Fitting a nanobody to a hemerythrin-like domain

The site on this target, a hemerythrin-like domain-containing protein from Pseudomonadota, posed a mixed chemical problem. Methionines, prolines and valines lay beside charged and amide side chains, spread over helices and a glycine-rich loop. A binder had to cover the nonpolar surface while leaving the polar groups with water or another partner.

Target sequence: MSTIVDFLGADHRACDDLFASAEAAAAQKNWDSARTLFTRFHEAMEHHLTMEEEVLFPAFEKRPGMAAGPTQVMRSEHVQMRGLMDDMANAVAASNRDGYLGLSETLNMLMQQHNLKEENMLYPMSDQVLNSERDGLIRTMEGMAR

Starting nanobody: QLQLVESGGGLVQPGGSLRLSCEASGFISDVYFTGWYRQAPGKQRELVAFIIGDGITNYADSVKGRFTISRDNAKNTVYLQMNSLRPEDTAIYYCAKMPYYYDGGPLDSDFYWGKGTPVTVSS

This is the structural model for those sequences.
Amino acid sequence: MSTIVDFLGADHRACDDLFASAEAAAAQKNWDSARTLFTRFHEAMEHHLTMEEEVLFPAFEKRPGMAAGPTQVMRSEHVQMRGLMDDMANAVAASNRDGYLGLSETLNMLMQQHNLKEENMLYPMSDQVLNSERDGLIRTMEGMAR
Amino acid sequence: QLQLVESGGGLVQPGGSLRLSCEASGFISDVYFTGWYRQAPGKQRELVAFIIGDGITNYADSVKGRFTISRDNAKNTVYLQMNSLRPEDTAIYYCAKMPYYYDGGPLDSDFYWGKGTPVTVSS
């Protein structure tokens, strides 16, 4: 059976791959590809954040002592990530290479720090604290519309 | 800047006990997560036990009933009492802390690791 670390960690890898592909296309000024790949990245990332915000975080926050914990930090970082993705959507639409690459560098740094905290702390905590609920939570997240 | 030092590792026979310490130096105004992790050669680092907030603890299934995490806030120290040790508990043990404020502080490194303390359980 899959763990929360394995399930959501794999989704981090999938988002990373799309992010890198969109960045490469923008750097090469392949704007049709860049727009397509960024749109796929943006949608994949929004789906990832939504799985966490609607399924994982509420379940974690209901456990005793967890409501004022790490999920408050993660939710705050999600807001910042969405802001950067909105700005990147505008940059890719405008074929603005330097703007897109600058935003991409900033988002990459935020994503790396964010994902390390989730993978090293939040997801392992969730696998322990939500052990009996884990399979149901993963099935719920797997069933969410993209 | 938070610094973490683990101690208490060593060589012990199966069935023995060790007490690991994780001492923090530097300013910590509100620390709500401390975890003990372990990494055996060739394996991924795994969370073994954690303590948060007002003293709530949790344990990996593999150590429940054998390991106990506790803390002494006056000394900025968190302990891992390891009883009934088995050869599969052999690993480098690391502590980590998240000294987080609830007001949405900076995005950078607010998750701190110690250097690790080796534990070997062997005949």
């Amino acid at each position: 059976m899959s763990t929360i670390v394995d399930f959501l960690g794999a989704d981090h890898r999938a988002c990373d791959d799309l992010f890198a592909s969109a960045e490469a296309a923008a750097a090469q000024k392949n704007w049709d590809s860049a727009r397509t790949l960024f749109t796929r990245f943006h949608e994949a990332m929004e789906h990832h954040l939504t799985m966490e915000e609607e399924v994982l975080f509420p379940a974690f926050e209901k456990r005793p002592g967890m409501a004022a914990g790490p999920t408050q930090v993660m939710r705050s970082e999600h807001v910042q990530m969405r802001g950067l993705m909105d700005d990147m959507a505008n940059a890719v639409a405008a074929s603005n290479r330097d703007g897109y690459l600058g935003l991409s560098e900033t988002l990459n740094m935020l994503m790396q720090q964010h994902n390390l905290k989730e993978e090293n702390m939040l997801y392992p905590m969730s696998d322990q604290v939500l052990n009996s609920e884990r399979d149901g939570l993963i099935r719920t997240m797997e069933g969410m519309a993209r | 800047q938070l610094q973490l030092v683990e101690s208490g590792g060593g060589l012990v026979q199966p069935g023995g006990s060790l007490r690991l310490s994780c001492e923090a130096s530097g300013f910590i105004s509100d620390v709500y997560f401390t975890g003990w992790y372990r990494q055996a050669p060739g394996k991924q680092r795994e969370l073994v036990a954690f303590i948060i907030g007002d003293g709530i603890t949790n344990y990996a299934d593999s150590v429940k009933g054998r390991f106990t995490i506790s803390r002494d806030n006056a000394k900025n120290t968190v302990y891992l009492q390891m009883n009934s040790l088995r050869p599969e508990d052999t690993a480098i043990y690391y502590c980590a802390k998240m000294p987080y404020y609830y007001d949405g502080g900076p995005l950078d490194s607010d998750f701190y690791w110690g250097k690790g303390t080796p534990v070997t359980v062997s005949s």

None of these binders was made or tested, and every structure and binding effect was computed. Numbering is sequential along each chain and follows no antibody scheme.

In the starting model, the binder's Phe33, Met98 and Phe111 gathered around target Met121, while its Leu47 and Phe50 joined Phe33 against target Met125. Binder Asp110 formed a salt bridge with target Lys117. Each variant was built on the best design so far, called the baseline, and compared with it.

1. Asn58Val + Tyr100Phe + Tyr102Trp + Leu107His was a predicted loss for binding. Val58 settled against target Val129, but the new rings at 100 and 102 only grazed the target, and His107 found no lasting partner. In CDR2, Phe50 lost target Met66 and Ile56 lost target Gly65, which may have outweighed the added packing. The starting design remained the baseline.

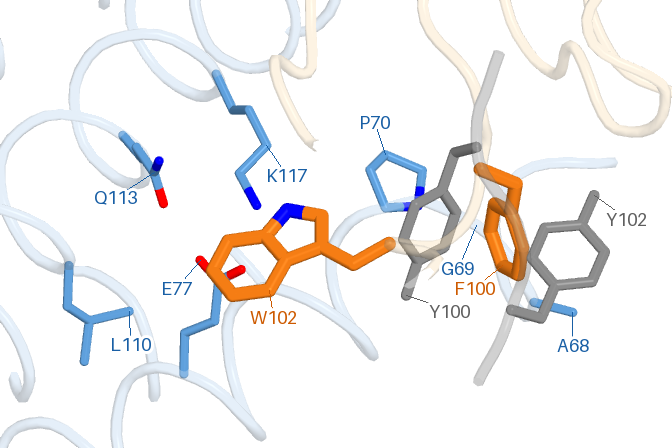
Tyr102Trp and Tyr100Phe near target Pro70 and Lys117, with the old binder overlaid on the new pose, old side chains gray, new ones orange and target residues blue. The close-ups each come from a single predicted structure, whose polar contacts are dashed; the discussion ignores those that don't recur across predictions.

2. With Phe33Arg installed, the nanobody was predicted to be a far inferior binder. This CDR1 phenylalanine had rested on target Met121 and Met125, whereas the arginine variant could not be placed reliably. Burying a charge between methionines probably cost too much, since nothing there would replace its hydration. The mutation was dropped.

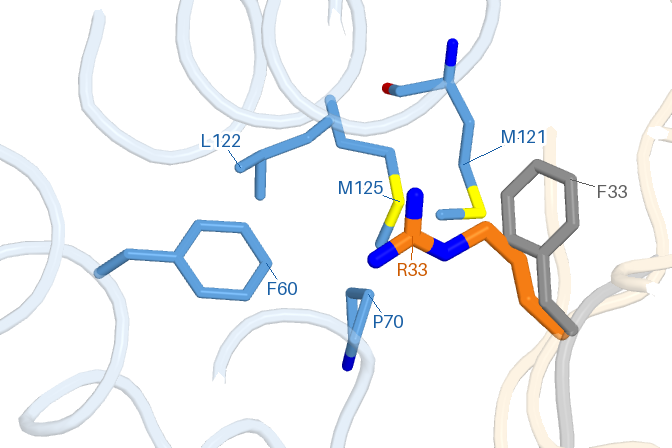
Phe33Arg, overlaid on the earlier design's pose, near target Pro70, Met121 and Met125.

3. Phe111Leu was a probable improvement in modelled binding. The CDR3 ring had contacted target Asn120 and Met121, and leucine kept only Met121. Elsewhere, binder Tyr32, Ile52 and Met98 gained target Ala68, Gly65 and Pro70, respectively, while binder Ile56 let go of Gly65. A smaller but still hydrophobic side chain may have let neighbouring surfaces fit better. This variant became the baseline.

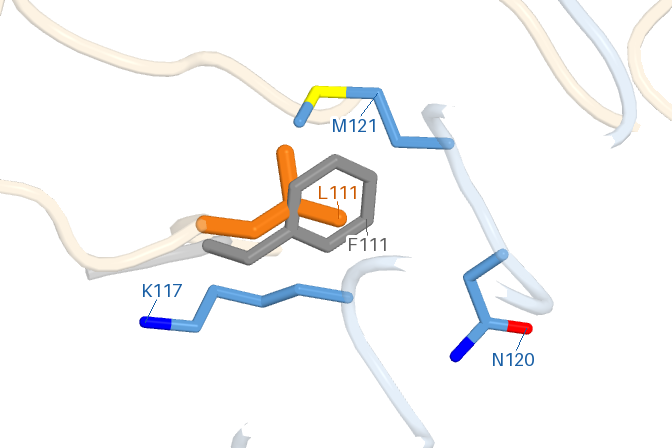
Phe111Leu beside target Lys117, Asn120 and Met121.

4. The Phe33Ile + Ile56Thr + Tyr100Ile variant was computed to bind more strongly than the baseline. Ile33 kept both target methionines and added Pro70. Position 56 moved from target Pro64 to Gly65, and Ile100 lay against target Gly69 and Pro70, where tyrosine had only brushed Ala68. Binder Asn58 gained a hydrogen bond to target Gln128, although binder Tyr32 lost contacts with the target loop. Branched aliphatic groups may suit the surface around Pro70, but no mutation could be credited alone. All three were carried forward.

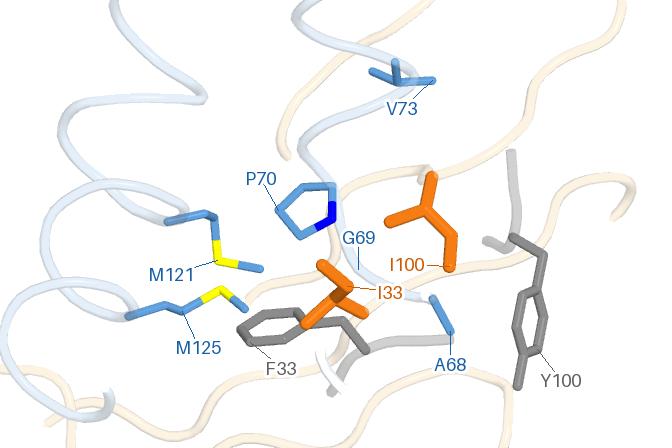
Phe33Ile and Tyr100Ile with target Gly69, Pro70, Met121 and Met125.

5. Asp108Ser was predicted to be binding-neutral. The CDR3 aspartate had made no persistent contact, and serine merely skimmed target Val73 and Glu77. Removing a charge this peripheral apparently mattered little, and the baseline kept its aspartate.

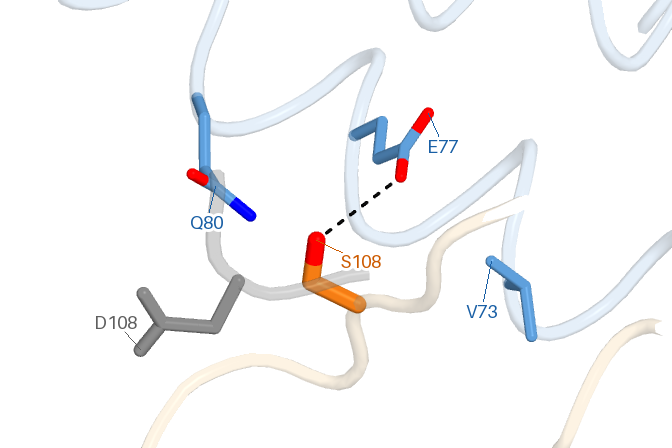
Asp108Ser near target Val73, Glu77 and Gln80, with the old binder overlaid on the new pose.

6. With Phe50Leu + Pro99Arg + Tyr102Phe + Leu111Glu installed, the nanobody was expected to be an inferior binder. Phe50 had spanned target Met66, Met125 and Val129, but leucine reached only Met66. Glu111 lay against target Lys117 and Met121 without forming a salt bridge, and positions 99 and 102 lost touch with target Val73. The pose shifted, and binder Tyr37 lost its hydrogen bond to the backbone of target Asn120. Reduced hydrophobic coverage was a plausible cause, and the baseline stood.

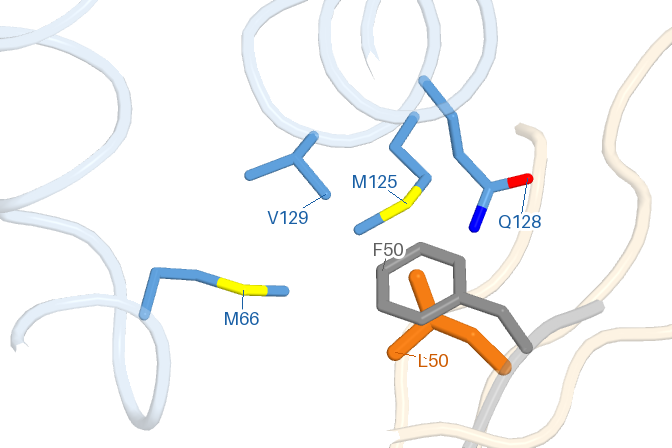
Phe50Leu with target Met66, Met125 and Val129.

7. Ile33Thr was a probable wash for predicted binding. Threonine gave up target Pro70 but held Met121 and Met125, while binder Met98 picked up target Met74. Being beta-branched like isoleucine, threonine may have preserved enough of the shape for its hydroxyl to be tolerated. Ile33 stayed.

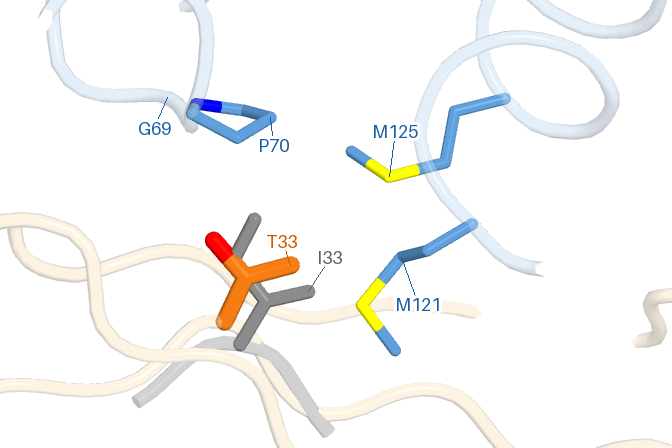
Ile33Thr near target Pro70, Met121 and Met125.

8. The Ile52Leu + Asp54Ser + Pro106Ile + Asp108Ser variant was modelled as binding more strongly than the baseline. The mutated residues' own contacts did not explain this. Leu52 kept target Met66 but lost Ala68 and Gly69, position 106 left target Leu110, and both serines made only glancing contact. However, the unchanged binder Leu107 now nestled against target Gln72 and Val73, and its backbone hydrogen-bonded to target Ser76. Replacing the adjacent proline, which restricts backbone geometry, may have let CDR3 reposition. All four mutations entered the baseline.

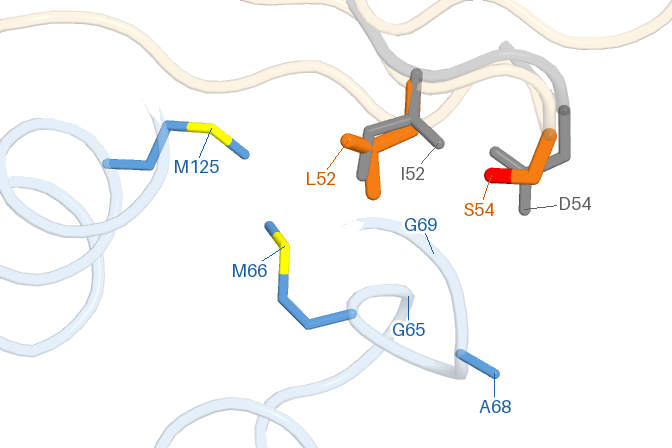
Ile52Leu and Asp54Ser beside target Gly65, Met66 and Ala68.

9. Gly35Pro + Leu107Asn + Ser109Arg + Asp110Asn was a large predicted loss for binding. Asn107 surrendered leucine's contacts with target Gln72, Val73 and Ser76. Arg109 hydrogen-bonded to target Gln80, but lacked serine's packing against Val73 and its side-chain bond to Lys117. Asn110 stayed marginal. Pro35 gained packing with target Met121, though proline can distort a beta strand. A loosened CDR3 probably contributed to the loss, and the variant was discarded.

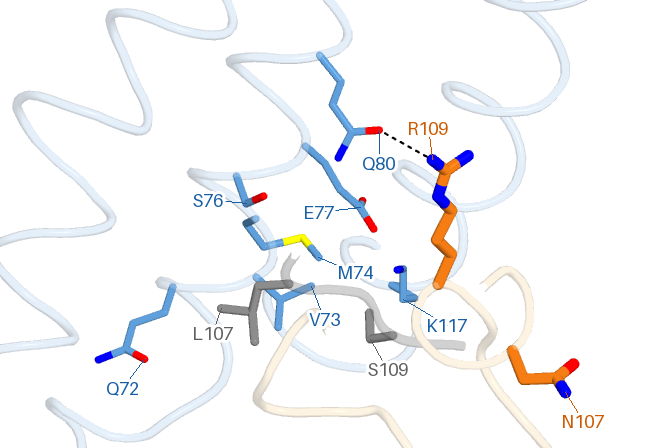
Ser109Arg and Leu107Asn with target Val73, Ser76, Gln80 and Lys117.

10. With Ile33Leu + Leu52His + Ile106Thr + Leu111Gly installed, the nanobody was computed to be a much poorer binder. Leu111 had by now been covering target Lys117, Asn120 and Met121, a patch that glycine scarcely reached. Leu33 also lost target Met121, along with Gly69, while position 106 remained peripheral. His52 added hydrogen bonds to the target backbone at Gly65 and Ala68, but these apparently could not make up for uncovering Met121. The baseline was unchanged.

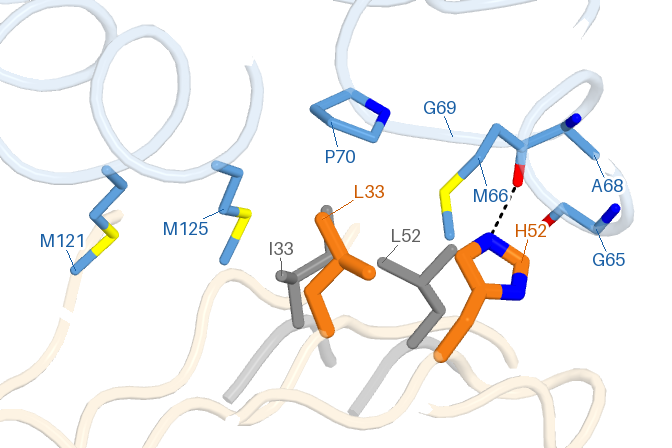
Leu52His and Ile33Leu with target Gly65, Ala68, Met121 and Met125.

11. Val31Thr was a probable draw in computed binding. Neither residue at this CDR1 position engaged the target consistently, so exchanging a methyl for a hydroxyl presumably left the interface undisturbed. Valine was retained.

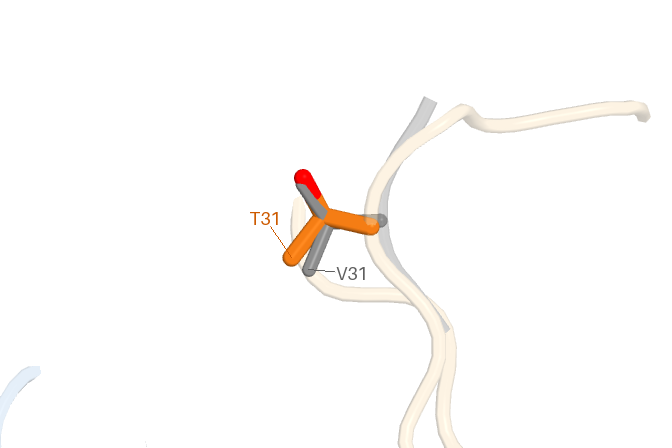
Val31Thr, with no target residue near enough to be drawn.

12. The Phe50Ile + Ala96Val + Met98Tyr variant was predicted to bind far less strongly than the baseline. Ile50 held target Met125 but lost Met66 and Val129. Val96 made firmer contact with target Met121, and Tyr98 kept methionine's partners, yet binder Leu107 lost its backbone bond to target Ser76. Losing the ring at 50, crowding the base of CDR3, or both could have been responsible. None of the mutations was kept.

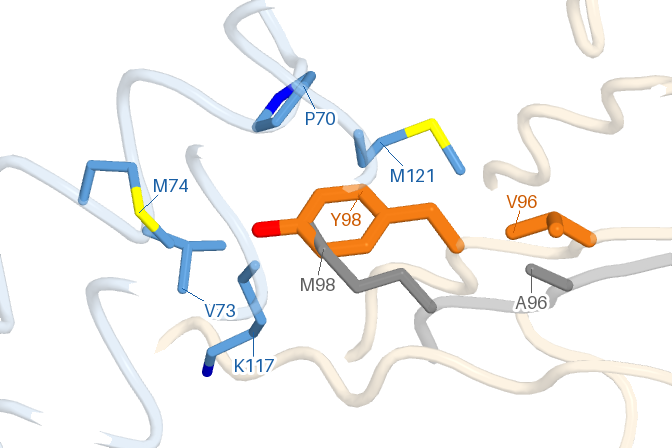
Met98Tyr and Ala96Val near target Pro70, Lys117 and Met121.

13. Thr56Ser + Ile100Leu + Ser109Asp + Asp110Ser was neutral for modelled binding. Asp109 replaced serine's side-chain hydrogen bond to target Lys117 with a salt bridge, but sat near the like charge of target Glu77. Ser56 kept target Gly65, Leu100 eased away from target Val73, and position 110 lost a faint contact. The bond from binder Leu107 to target Ser76 disappeared, while binder Tyr32 gained target Gly69 and Pro70. Gains and losses seemed to cancel, and the baseline stood.

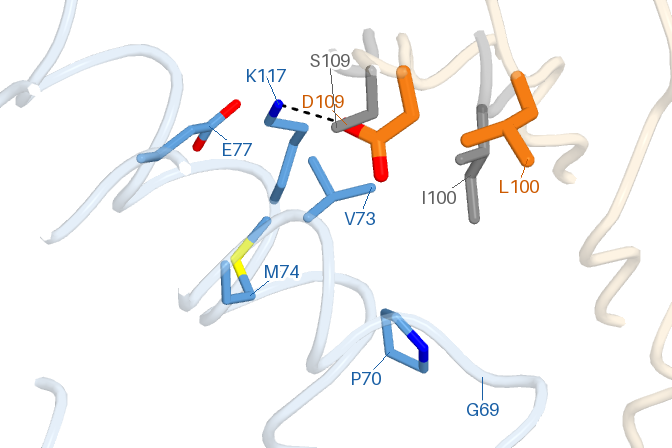
Ser109Asp and Ile100Leu with target Val73, Glu77 and Lys117.

14. With Asn58Asp + Tyr59Phe + Ser109Thr + Leu111Thr installed, the nanobody was expected to be a far weaker binder. Asp58 preserved the hydrogen bonds to target Gln128, and position 59 still only brushed it. In CDR3, Thr111 kept target Met121 but lost Lys117 and Asn120, and Thr109 lacked the side-chain bond to Lys117. Binder Met98 also lost that lysine, and binder Leu107 its bond to target Ser76. The damage therefore seemed to lie in CDR3, and the variant was set aside.

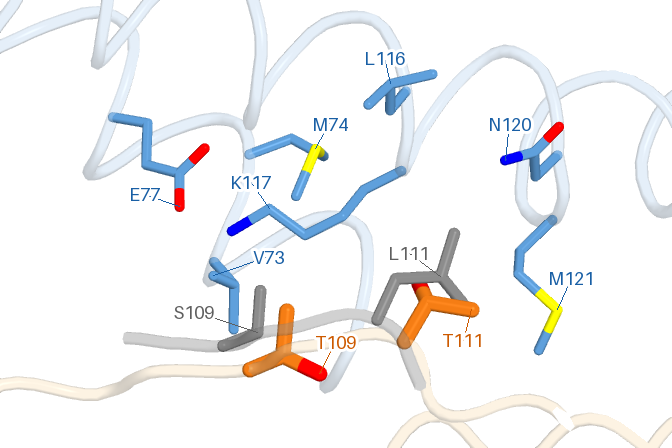
Ser109Thr and Leu111Thr near target Val73, Lys117, Asn120 and Met121.

15. The Phe50Tyr + Tyr59Met + Met98Ile + Leu111Phe variant was computed to bind much less strongly than the baseline. Positions 50, 59 and 111 kept their partners. Ile98, however, reached only target Met121, where the longer methionine had also met Pro70 and Lys117, and binder Ile33 lost target Met125. Lost reach may have mattered, as may the return of Phe111, which had already compared unfavourably with leucine in variant 3. The mutations were dropped.

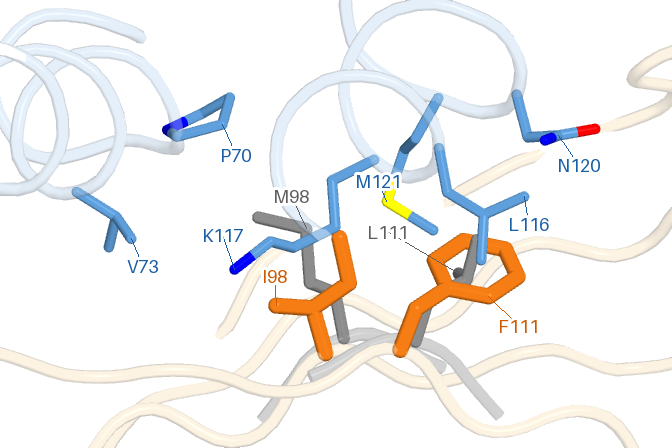
Leu111Phe and Met98Ile with target Pro70, Lys117 and Met121.

The best design overall was variant 8, predicted to bind far better than the starting nanobody. It carried Phe33Ile + Ile52Leu + Asp54Ser + Ile56Thr + Tyr100Ile + Pro106Ile + Asp108Ser + Phe111Leu, and its interface was modelled with confidence.

Final sequence: QLQLVESGGGLVQPGGSLRLSCEASGFISDVYITGWYRQAPGKQRELVAFILGSGTTNYADSVKGRFTISRDNAKNTVYLQMNSLRPEDTAIYYCAKMPIYYDGGILSSDLYWGKGTPVTVSS

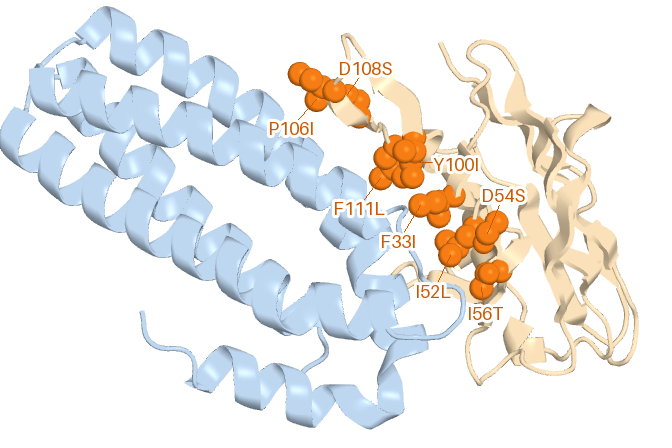
The whole final complex, with the target pale blue, the binder pale orange and side chains that differ from the start as orange spheres.

The predictions favoured a closely fitted, uncharged cover for target Met121 and Met125. The clearest evidence came from single mutations in the binder: leucine outperformed phenylalanine at 111, and position 33 accepted isoleucine or threonine but fared very badly with arginine. Phenylalanine at 50, spanning target Met66, Met125 and Val129, and flexible methionine at 98 also appeared preferable, although they were replaced only in combination with other changes.

Around that core, the favoured design set binder Ile100, Leu107 and Ser109 against target Val73. Its hydrogen bonds joined binder Tyr37 to target Asn120, binder Asn58 and Ala60 to target Gln128, binder Leu107 to target Ser76, and binder Ser109 to target Lys117. The models argued against placing charge on the methionines and, less directly, against shrinking position 50 or 111 or making 107 polar. Variants that gained a hydrogen bond or salt bridge while giving up core packing showed no predicted advantage.